The binder covers a patch of the ribosomal processing cysteine protease Prp from Eubacteriales where a helix runs beside beta strands and a short loop. An exposed aromatic side chain lies near the middle, with charged residues around the rim. The binder is a nanobody, numbered sequentially rather than by an antibody scheme. All structures and effects on binding here are computed, and none has been measured.

Target sequence: MINVIIRKDKNGNYSDFSVSGHAGFAQAVNSDKDLVCASVSVLVINTINALEKLTDIGMKVDSDEKKGVIECKFSDIPNESEKVLVDAMVLGISSIESEYGTRFCRLRFEEV

Starting nanobody: EVQLVESGGGLVQAGGSLRLSCVASGISVSTSLLAWYRQPPGNERDWVATILGRSIDYADSVKGRFTVSRDNAKNTLYLQMNSLEPEDTATYYCWDQFRSIWGQGTLVTVSS

Predicted starting complex, target first:
Amino acid sequence: MINVIIRKDKNGNYSDFSVSGHAGFAQAVNSDKDLVCASVSVLVINTINALEKLTDIGMKVDSDEKKGVIECKFSDIPNESEKVLVDAMVLGISSIESEYGTRFCRLRFEEV
Amino acid sequence: EVQLVESGGGLVQAGGSLRLSCVASGISVSTSLLAWYRQPPGNERDWVATILGRSIDYADSVKGRFTVSRDNAKNTLYLQMNSLEPEDTATYYCWDQFRSIWGQGTLVTVSS
């Protein structure tokens, strides 16, 4: 199961996000698990790349390949363009959660 | 044009219950990232709960007492508030993350 945690400040601004749960995805190459893992990974990586290449947001990306964790923390409040990029990622992940069920992907929101 | 209209606020005694409504237009409550926030008199706005797709998350202070639900046919988001305490006194706002739109709020007063 992939866990995606989106954290926001008291004003609803994105603060950070994390993606975890890689162990179950490496096993099933012809199953919904593999499709979910690939889909979430593309959304997350593309969003990180888009933020880095298309915006000036200060951010720190940490990954741990053995734990299957990617964390992205913003050092600035996202502007409108940066917010929209994160919104698009969140919407895409929510669509994957809805299509395959929370057994494979779970999206959660927290306050920092 | 997107609008969020809250209703259902009022005066209630401690221990009581109240259900708030947020009627949406211009968006679908079933596919939008929606949240409840509250602003106690003279204080900062606080996050209450967030819903997107199958994901529903609550602030620790309301978990177990408040429940978010949707009626897609009426395009309405609800906040069921049980076991109300004087600390729950606030103006309650509906928020659409994707459009950055606040409702006008509905006042809840919890008396001892």

At the start, binder Leu33, Thr50 and Leu52 gather around target Phe109, while the CDR2 loop follows the strand that carries it. CDR3 reaches target Lys8, Lys83 and Asp87. Each variant is compared with the parent sequence, meaning the best design so far.

## Variant 1

With Asp57Tyr in place, the binder is predicted to bind far worse. In CDR2, Asp57 lies against target Arg108 and Phe109 and hydrogen bonds to the Phe109 backbone. The variant has no reliable docked model, but a bulky ring probably cannot fit so close to the strand.

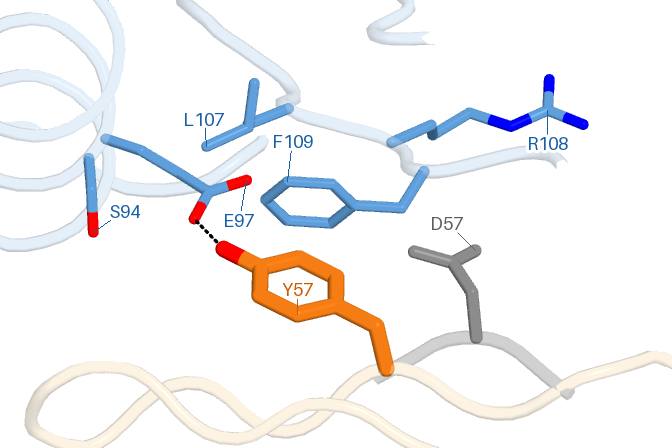
Asp57Tyr near target Arg108 and Phe109, with the old side chain gray, the new one orange and target residues blue. Here and below, any dashes link polar atoms that lie close in one sampled model; the text goes by what most predictions agree on, which may be fewer bonds.

## Variant 2

My guess is that Arg54Ser + Gln97Leu + Phe98Tyr greatly weakens binding. Binder Arg54 only grazes the target, but Gln97 hydrogen bonds to target Lys8 and Asp87, and Phe98 rests on target Asp87 and Leu91. No convincing complex emerges. Leucine cannot make glutamine's side-chain hydrogen bonds, though the loss cannot be assigned to one swap.

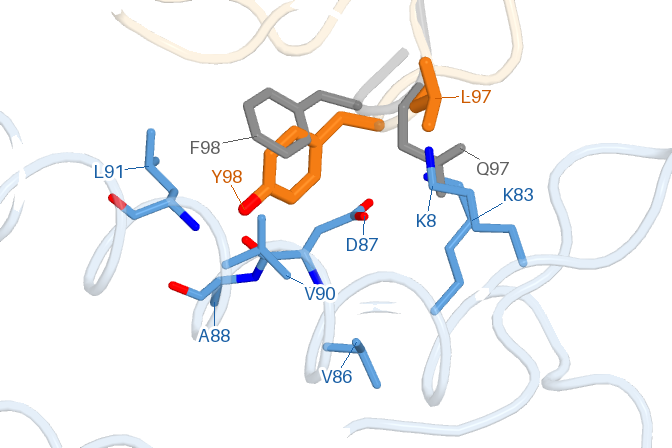
Gln97Leu and Phe98Tyr beside target Lys8, Lys83, Asp87 and Leu91.

## Variant 3

The binder with Gln97His is a stronger predicted hit than the parent sequence. Histidine keeps the hydrogen bonds to target Lys8 and Asp87, adds bonds to Tyr14 and the Gly12 backbone, and nestles against Lys8 and Lys83. A compact ring that can both donate and accept hydrogen bonds seems to suit this polar pocket. Binder Leu52 loses touch with target Val90, but the variant still becomes the parent sequence.

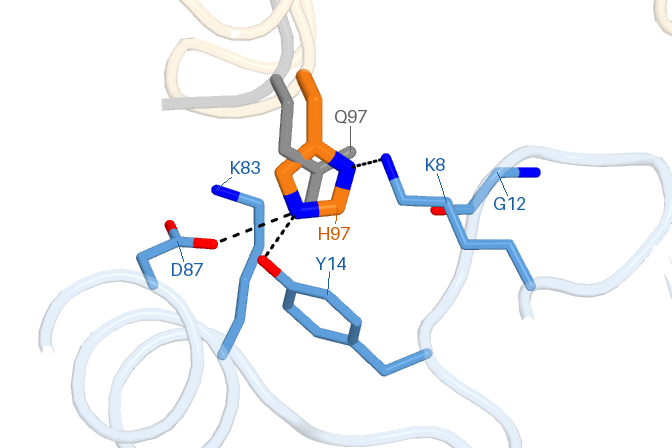
Gln97His among target Lys8, Gly12, Tyr14, Lys83 and Asp87.

## Variant 4

With Leu52Gln + Asp57Trp + Phe98Asn, the modeled binder plausibly binds far worse, and its placement is uncertain. In the parent, Leu52 contacts target Ser94 and Phe109, and Asp57 now forms a salt bridge with target Arg108. The swaps trade nonpolar surface at 52 and 98 for amides and put a large ring at 57. Any of these could be costly.

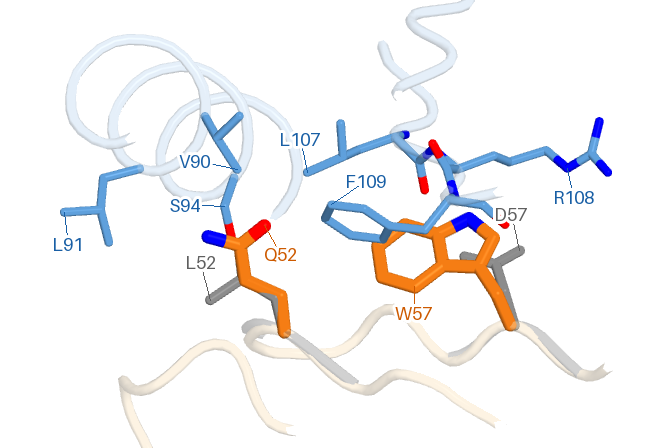
Leu52Gln and Asp57Trp near target Ser94, Arg108 and Phe109.

## Variant 5

I expect Asp57Tyr + Trp95Asn to weaken binding sharply. No dependable pose is found. The binder gives up the Asp57 salt bridge and the CDR3 tryptophan that leans on target Gly12. Tyr57 alone is heavily penalized in variant 1, so this says little about Asn95.

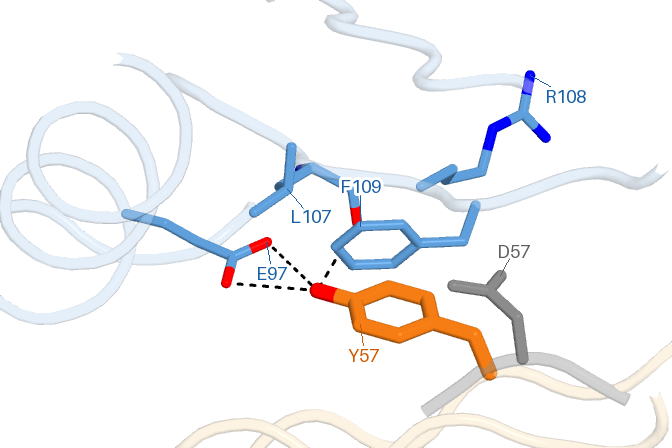
Asp57Tyr beside target Leu107, Arg108 and Phe109.

## Variant 6

Arg54Lys + His97Trp + Phe98Tyr gives a much weaker predicted hit, with no settled position on the target. The parent's Arg54 hydrogen bonds to the backbone of target Ser98, while His97 and Phe98 hold the other end of the helix. Tryptophan may be too large for the pocket histidine fills, although the accompanying swaps cloud that reading.

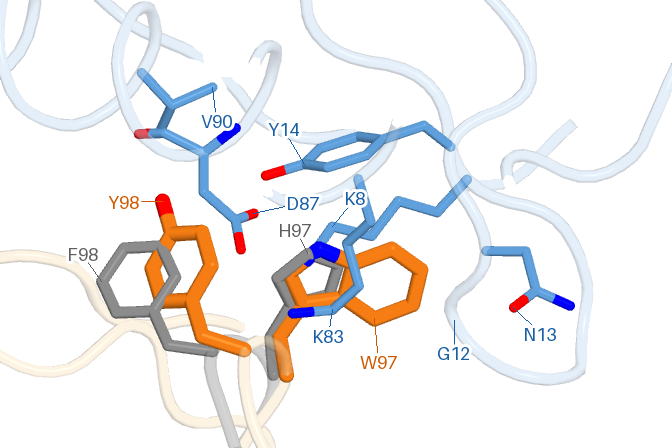
His97Trp and Phe98Tyr near target Lys8, Tyr14, Lys83 and Asp87.

## Variant 7

With Arg54Ser alone, predicted binding is about the same. Arginine's contacts with target Ser98 give way to a hydrogen bond from serine to target Glu97. One polar contact seems to compensate for another, so the long, positive side chain looks dispensable. The parent sequence stays.

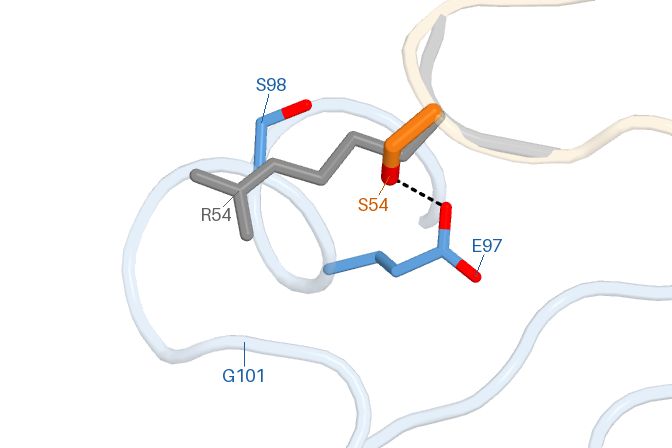
Arg54Ser near target Glu97, Ser98 and Gly101.

## Variant 8

My estimate is that Asp57Tyr + Ser100Tyr weakens binding severely. The variant cannot be docked with confidence. Binder Ser100 only brushes target Lys83, so the simpler explanation is again the replacement of Asp57 by a ring against the target strand.

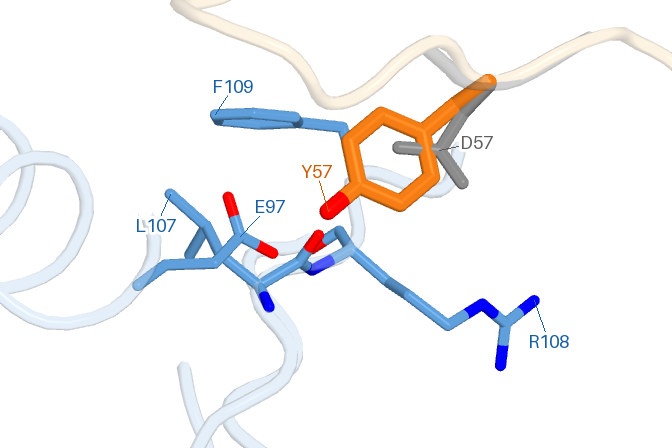
Asp57Tyr alongside target Glu97, Leu107, Arg108 and Phe109.

## Variant 9

The binder with Thr50Glu + Phe98Tyr is a far weaker hit in the prediction, and lacks a credible pose. Thr50 sits against target Phe109, where a charged glutamate is probably hard to bury. Tyr98 adds a hydroxyl to the ring that meets target Asp87 and Leu91. Every variant with Tyr98 fares badly, but each carries other swaps.

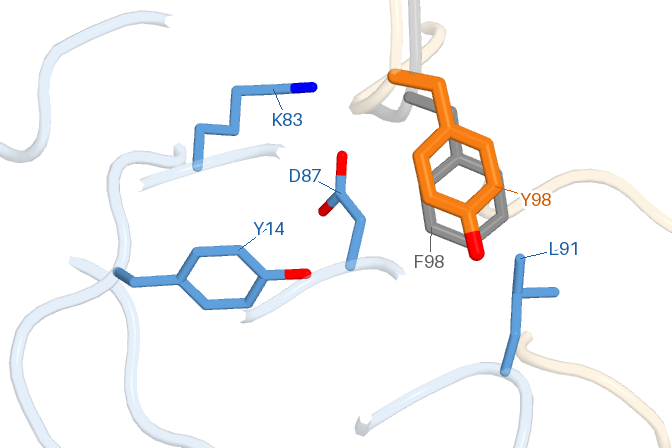
Phe98Tyr near target Tyr14, Lys83, Asp87 and Leu91.

## Variant 10

With Leu52Ile + Arg54Thr + Asp57Ser, the binder is predicted to bind better. Ile52 keeps leucine's contacts with target Ser94 and Phe109. Thr54 hydrogen bonds to target Glu97, as does the backbone of binder Ser55. Ser57 gives up the Arg108 salt bridge but keeps the bond to the Phe109 backbone. Together, these compact side chains may seat CDR2 more snugly. All three swaps enter the parent sequence.

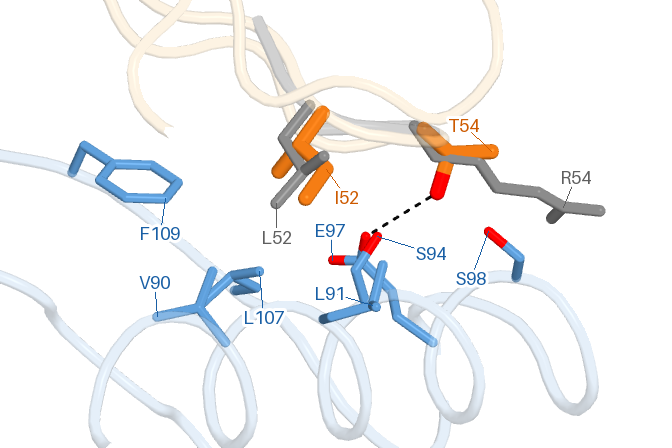
Leu52Ile and Arg54Thr near target Ser94, Glu97, Ser98 and Phe109.

## Variant 11

I expect Thr31Arg + Gly53Asp to weaken binding. Both original residues are at the fringe of the interface. Arg31, in CDR1, finds no lasting partner, while Asp53 hydrogen bonds to target Ser94. However, binder Thr54 and Ser55 lose their bonds to target Glu97, and Phe98 leaves target Leu91. A side chain in place of glycine may nudge CDR2 out of position.

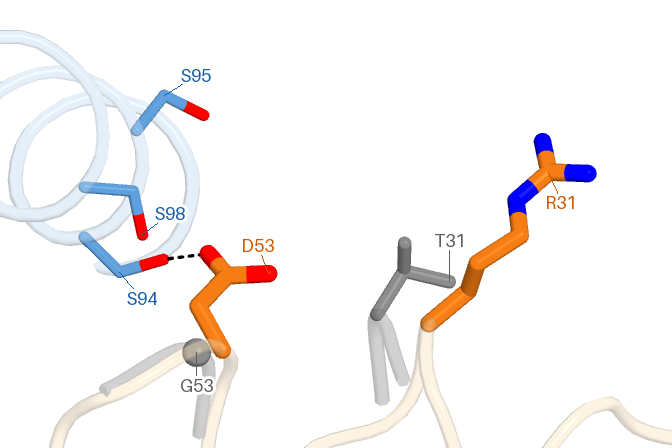
Thr31Arg and Gly53Asp, shown with target Ser94, Ser95 and Ser98.

## Variant 12

The reversion Ile52Leu is a weaker predicted hit than the parent sequence. Leucine still meets target Ser94 and Phe109 and even adds Val90, so the contacts do not explain the drop. Isoleucine's branch near the backbone may steady the loop. This single swap suggests that Ile52 contributes to the gain in variant 10.

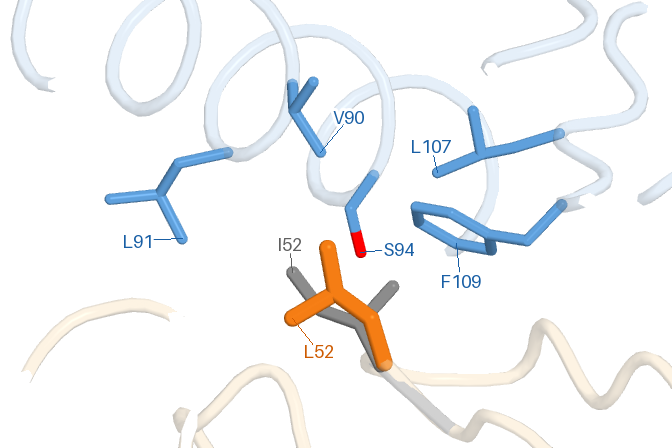
Ile52Leu among target Val90, Ser94 and Phe109.

## Variant 13

With Leu33Gly + Thr50His + Trp95Phe, modeled binding is far worse. Gly33 loses leucine's contact with target Phe109, His50 reaches target Glu97, Leu107 and Phe109, and Phe95 just skims target Lys8. The binder shifts, gaining a salt bridge from its Arg45 to target Glu111 but losing one from its Asp46 to target Lys10. The new contacts apparently cannot make up for a disturbed cradle around Phe109.

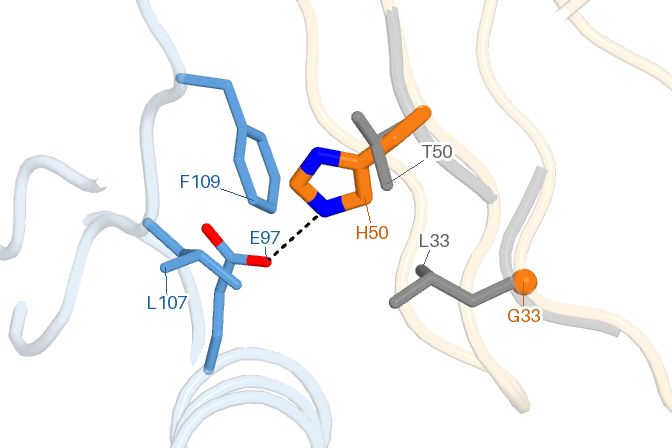
Leu33Gly and Thr50His near target Glu97, Leu107 and Phe109.

## Variant 14

My guess is that Thr50Phe + His97Arg greatly weakens binding. No trustworthy complex is obtained. Phe50 may crowd target Phe109, while Arg97 would replace histidine's hydrogen-bond network with a long, positive side chain near target Lys8 and Lys83. Either could account for the result.

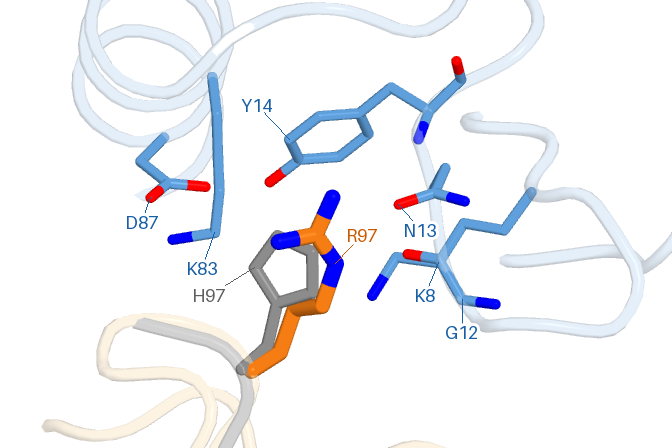
His97Arg near target Lys8, Tyr14, Lys83 and Asp87.

## Variant 15

Leu33Trp + Ser57Thr makes a weaker predicted hit. The binder docks differently, and both positions leave target Phe109. Trp33 lies against target Ser63, Gly68, Val69 and Ile70, while Thr57 only grazes Ser63. The added bulk probably fits poorly at the original site.

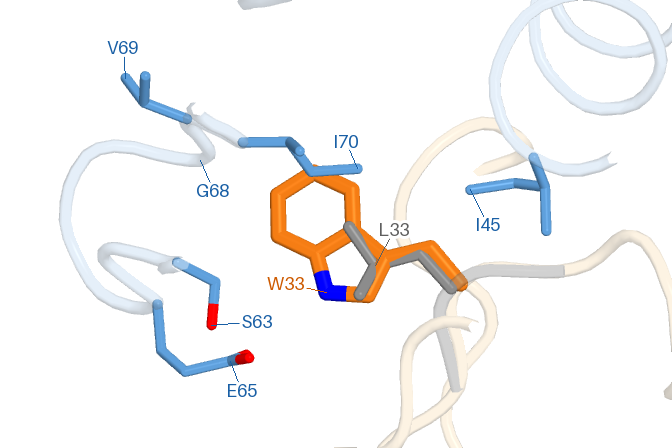
Leu33Trp near target Ser63, Gly68, Val69 and Ile70.

## Variant 16

With Thr31Tyr + Ser57Asp, the binder is expected to bind worse. Tyr31, like threonine, hardly reaches target Leu91. Asp57 keeps the Phe109 backbone bond and restores the salt bridge to target Arg108, but binder Asp46 loses its bridge to target Lys10. Regaining an ion pair does not ensure a net benefit, though Tyr31 may share the blame.

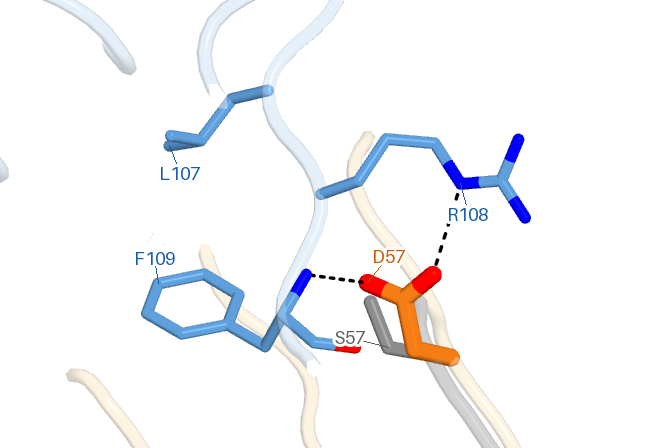
Ser57Asp beside target Leu107, Arg108 and Phe109.

## Variant 17

I expect Thr50Val to weaken binding greatly. Valine has nearly the same shape as threonine and still touches target Phe109, so the contacts leave this large effect unexplained. The threonine hydroxyl may help organize the binder's own surface.

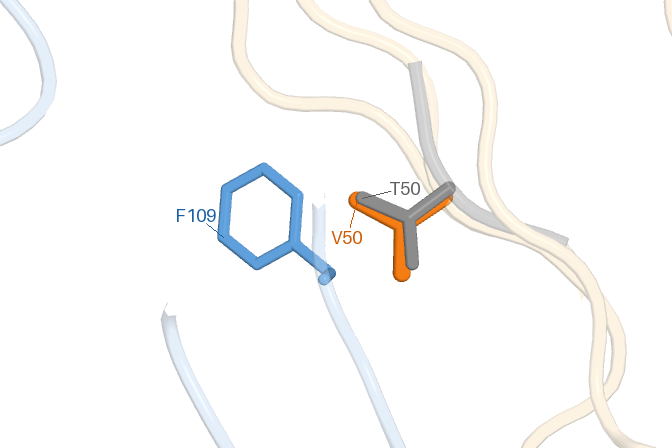
Thr50Val against target Phe109.

## Variant 18

The binder with His97Asp + Ser100Asp is a far stronger predicted hit. Asp97 trades histidine's side-chain hydrogen bonds for salt bridges with target Lys8 and Lys83, and its backbone still bonds to Lys83. Pairing with the lysines appears to outweigh repulsion from nearby target Asp87. Asp100 makes no persistent contact but may add attraction at a distance, and the two swaps are not tested separately. Both are carried forward.

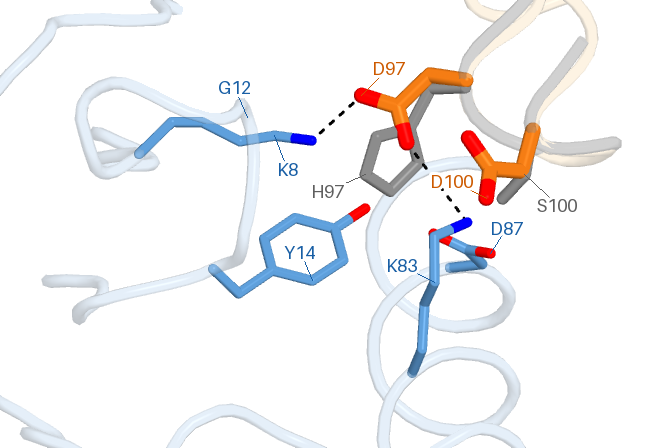
His97Asp and Ser100Asp near target Lys8, Tyr14, Lys83 and Asp87.

## What the predictions favor

The best design is variant 18, which differs from the start by Leu52Ile + Arg54Thr + Asp57Ser + Gln97Asp + Ser100Asp. Its modeled interface is confident and its predicted binding far better.

Final nanobody: EVQLVESGGGLVQAGGSLRLSCVASGISVSTSLLAWYRQPPGNERDWVATIIGTSISYADSVKGRFTVSRDNAKNTLYLQMNSLEPEDTATYYCWDDFRDIWGQGTLVTVSS

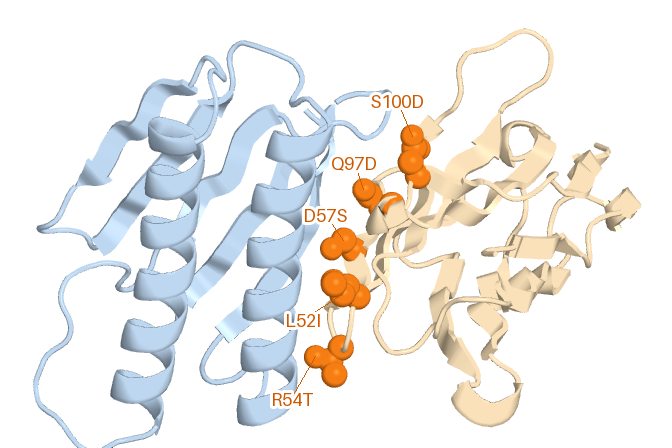
The final complex, with the target pale blue, the binder pale orange and the side chains that differ from the start as orange spheres.

The predictions favor a close-fitting cradle for target Phe109, built from binder Leu33, Thr50 and Ile52, with framework Trp47 alongside. Even conservative changes, to valine at 50 or leucine at 52, are penalized. Along CDR2 they favor small polar residues: threonine at 54 to reach target Glu97, and serine at 55 and 57 to bond with the target strand's backbone.

In CDR3, position 97 needs a compact polar side chain. Histidine improves on glutamine, and aspartate facing target Lys8 and Lys83, paired with Asp100, does best. Phe98 covers target Asp87 and Leu91 and is best retained, although it is never swapped alone.

The clearest things to avoid are an aromatic ring at 57 and the replacement of Thr50. On evidence from combined swaps only, the predictions also discourage changing Leu33 or Gly53, and placing a hydrophobic, oversized or positive residue at 97.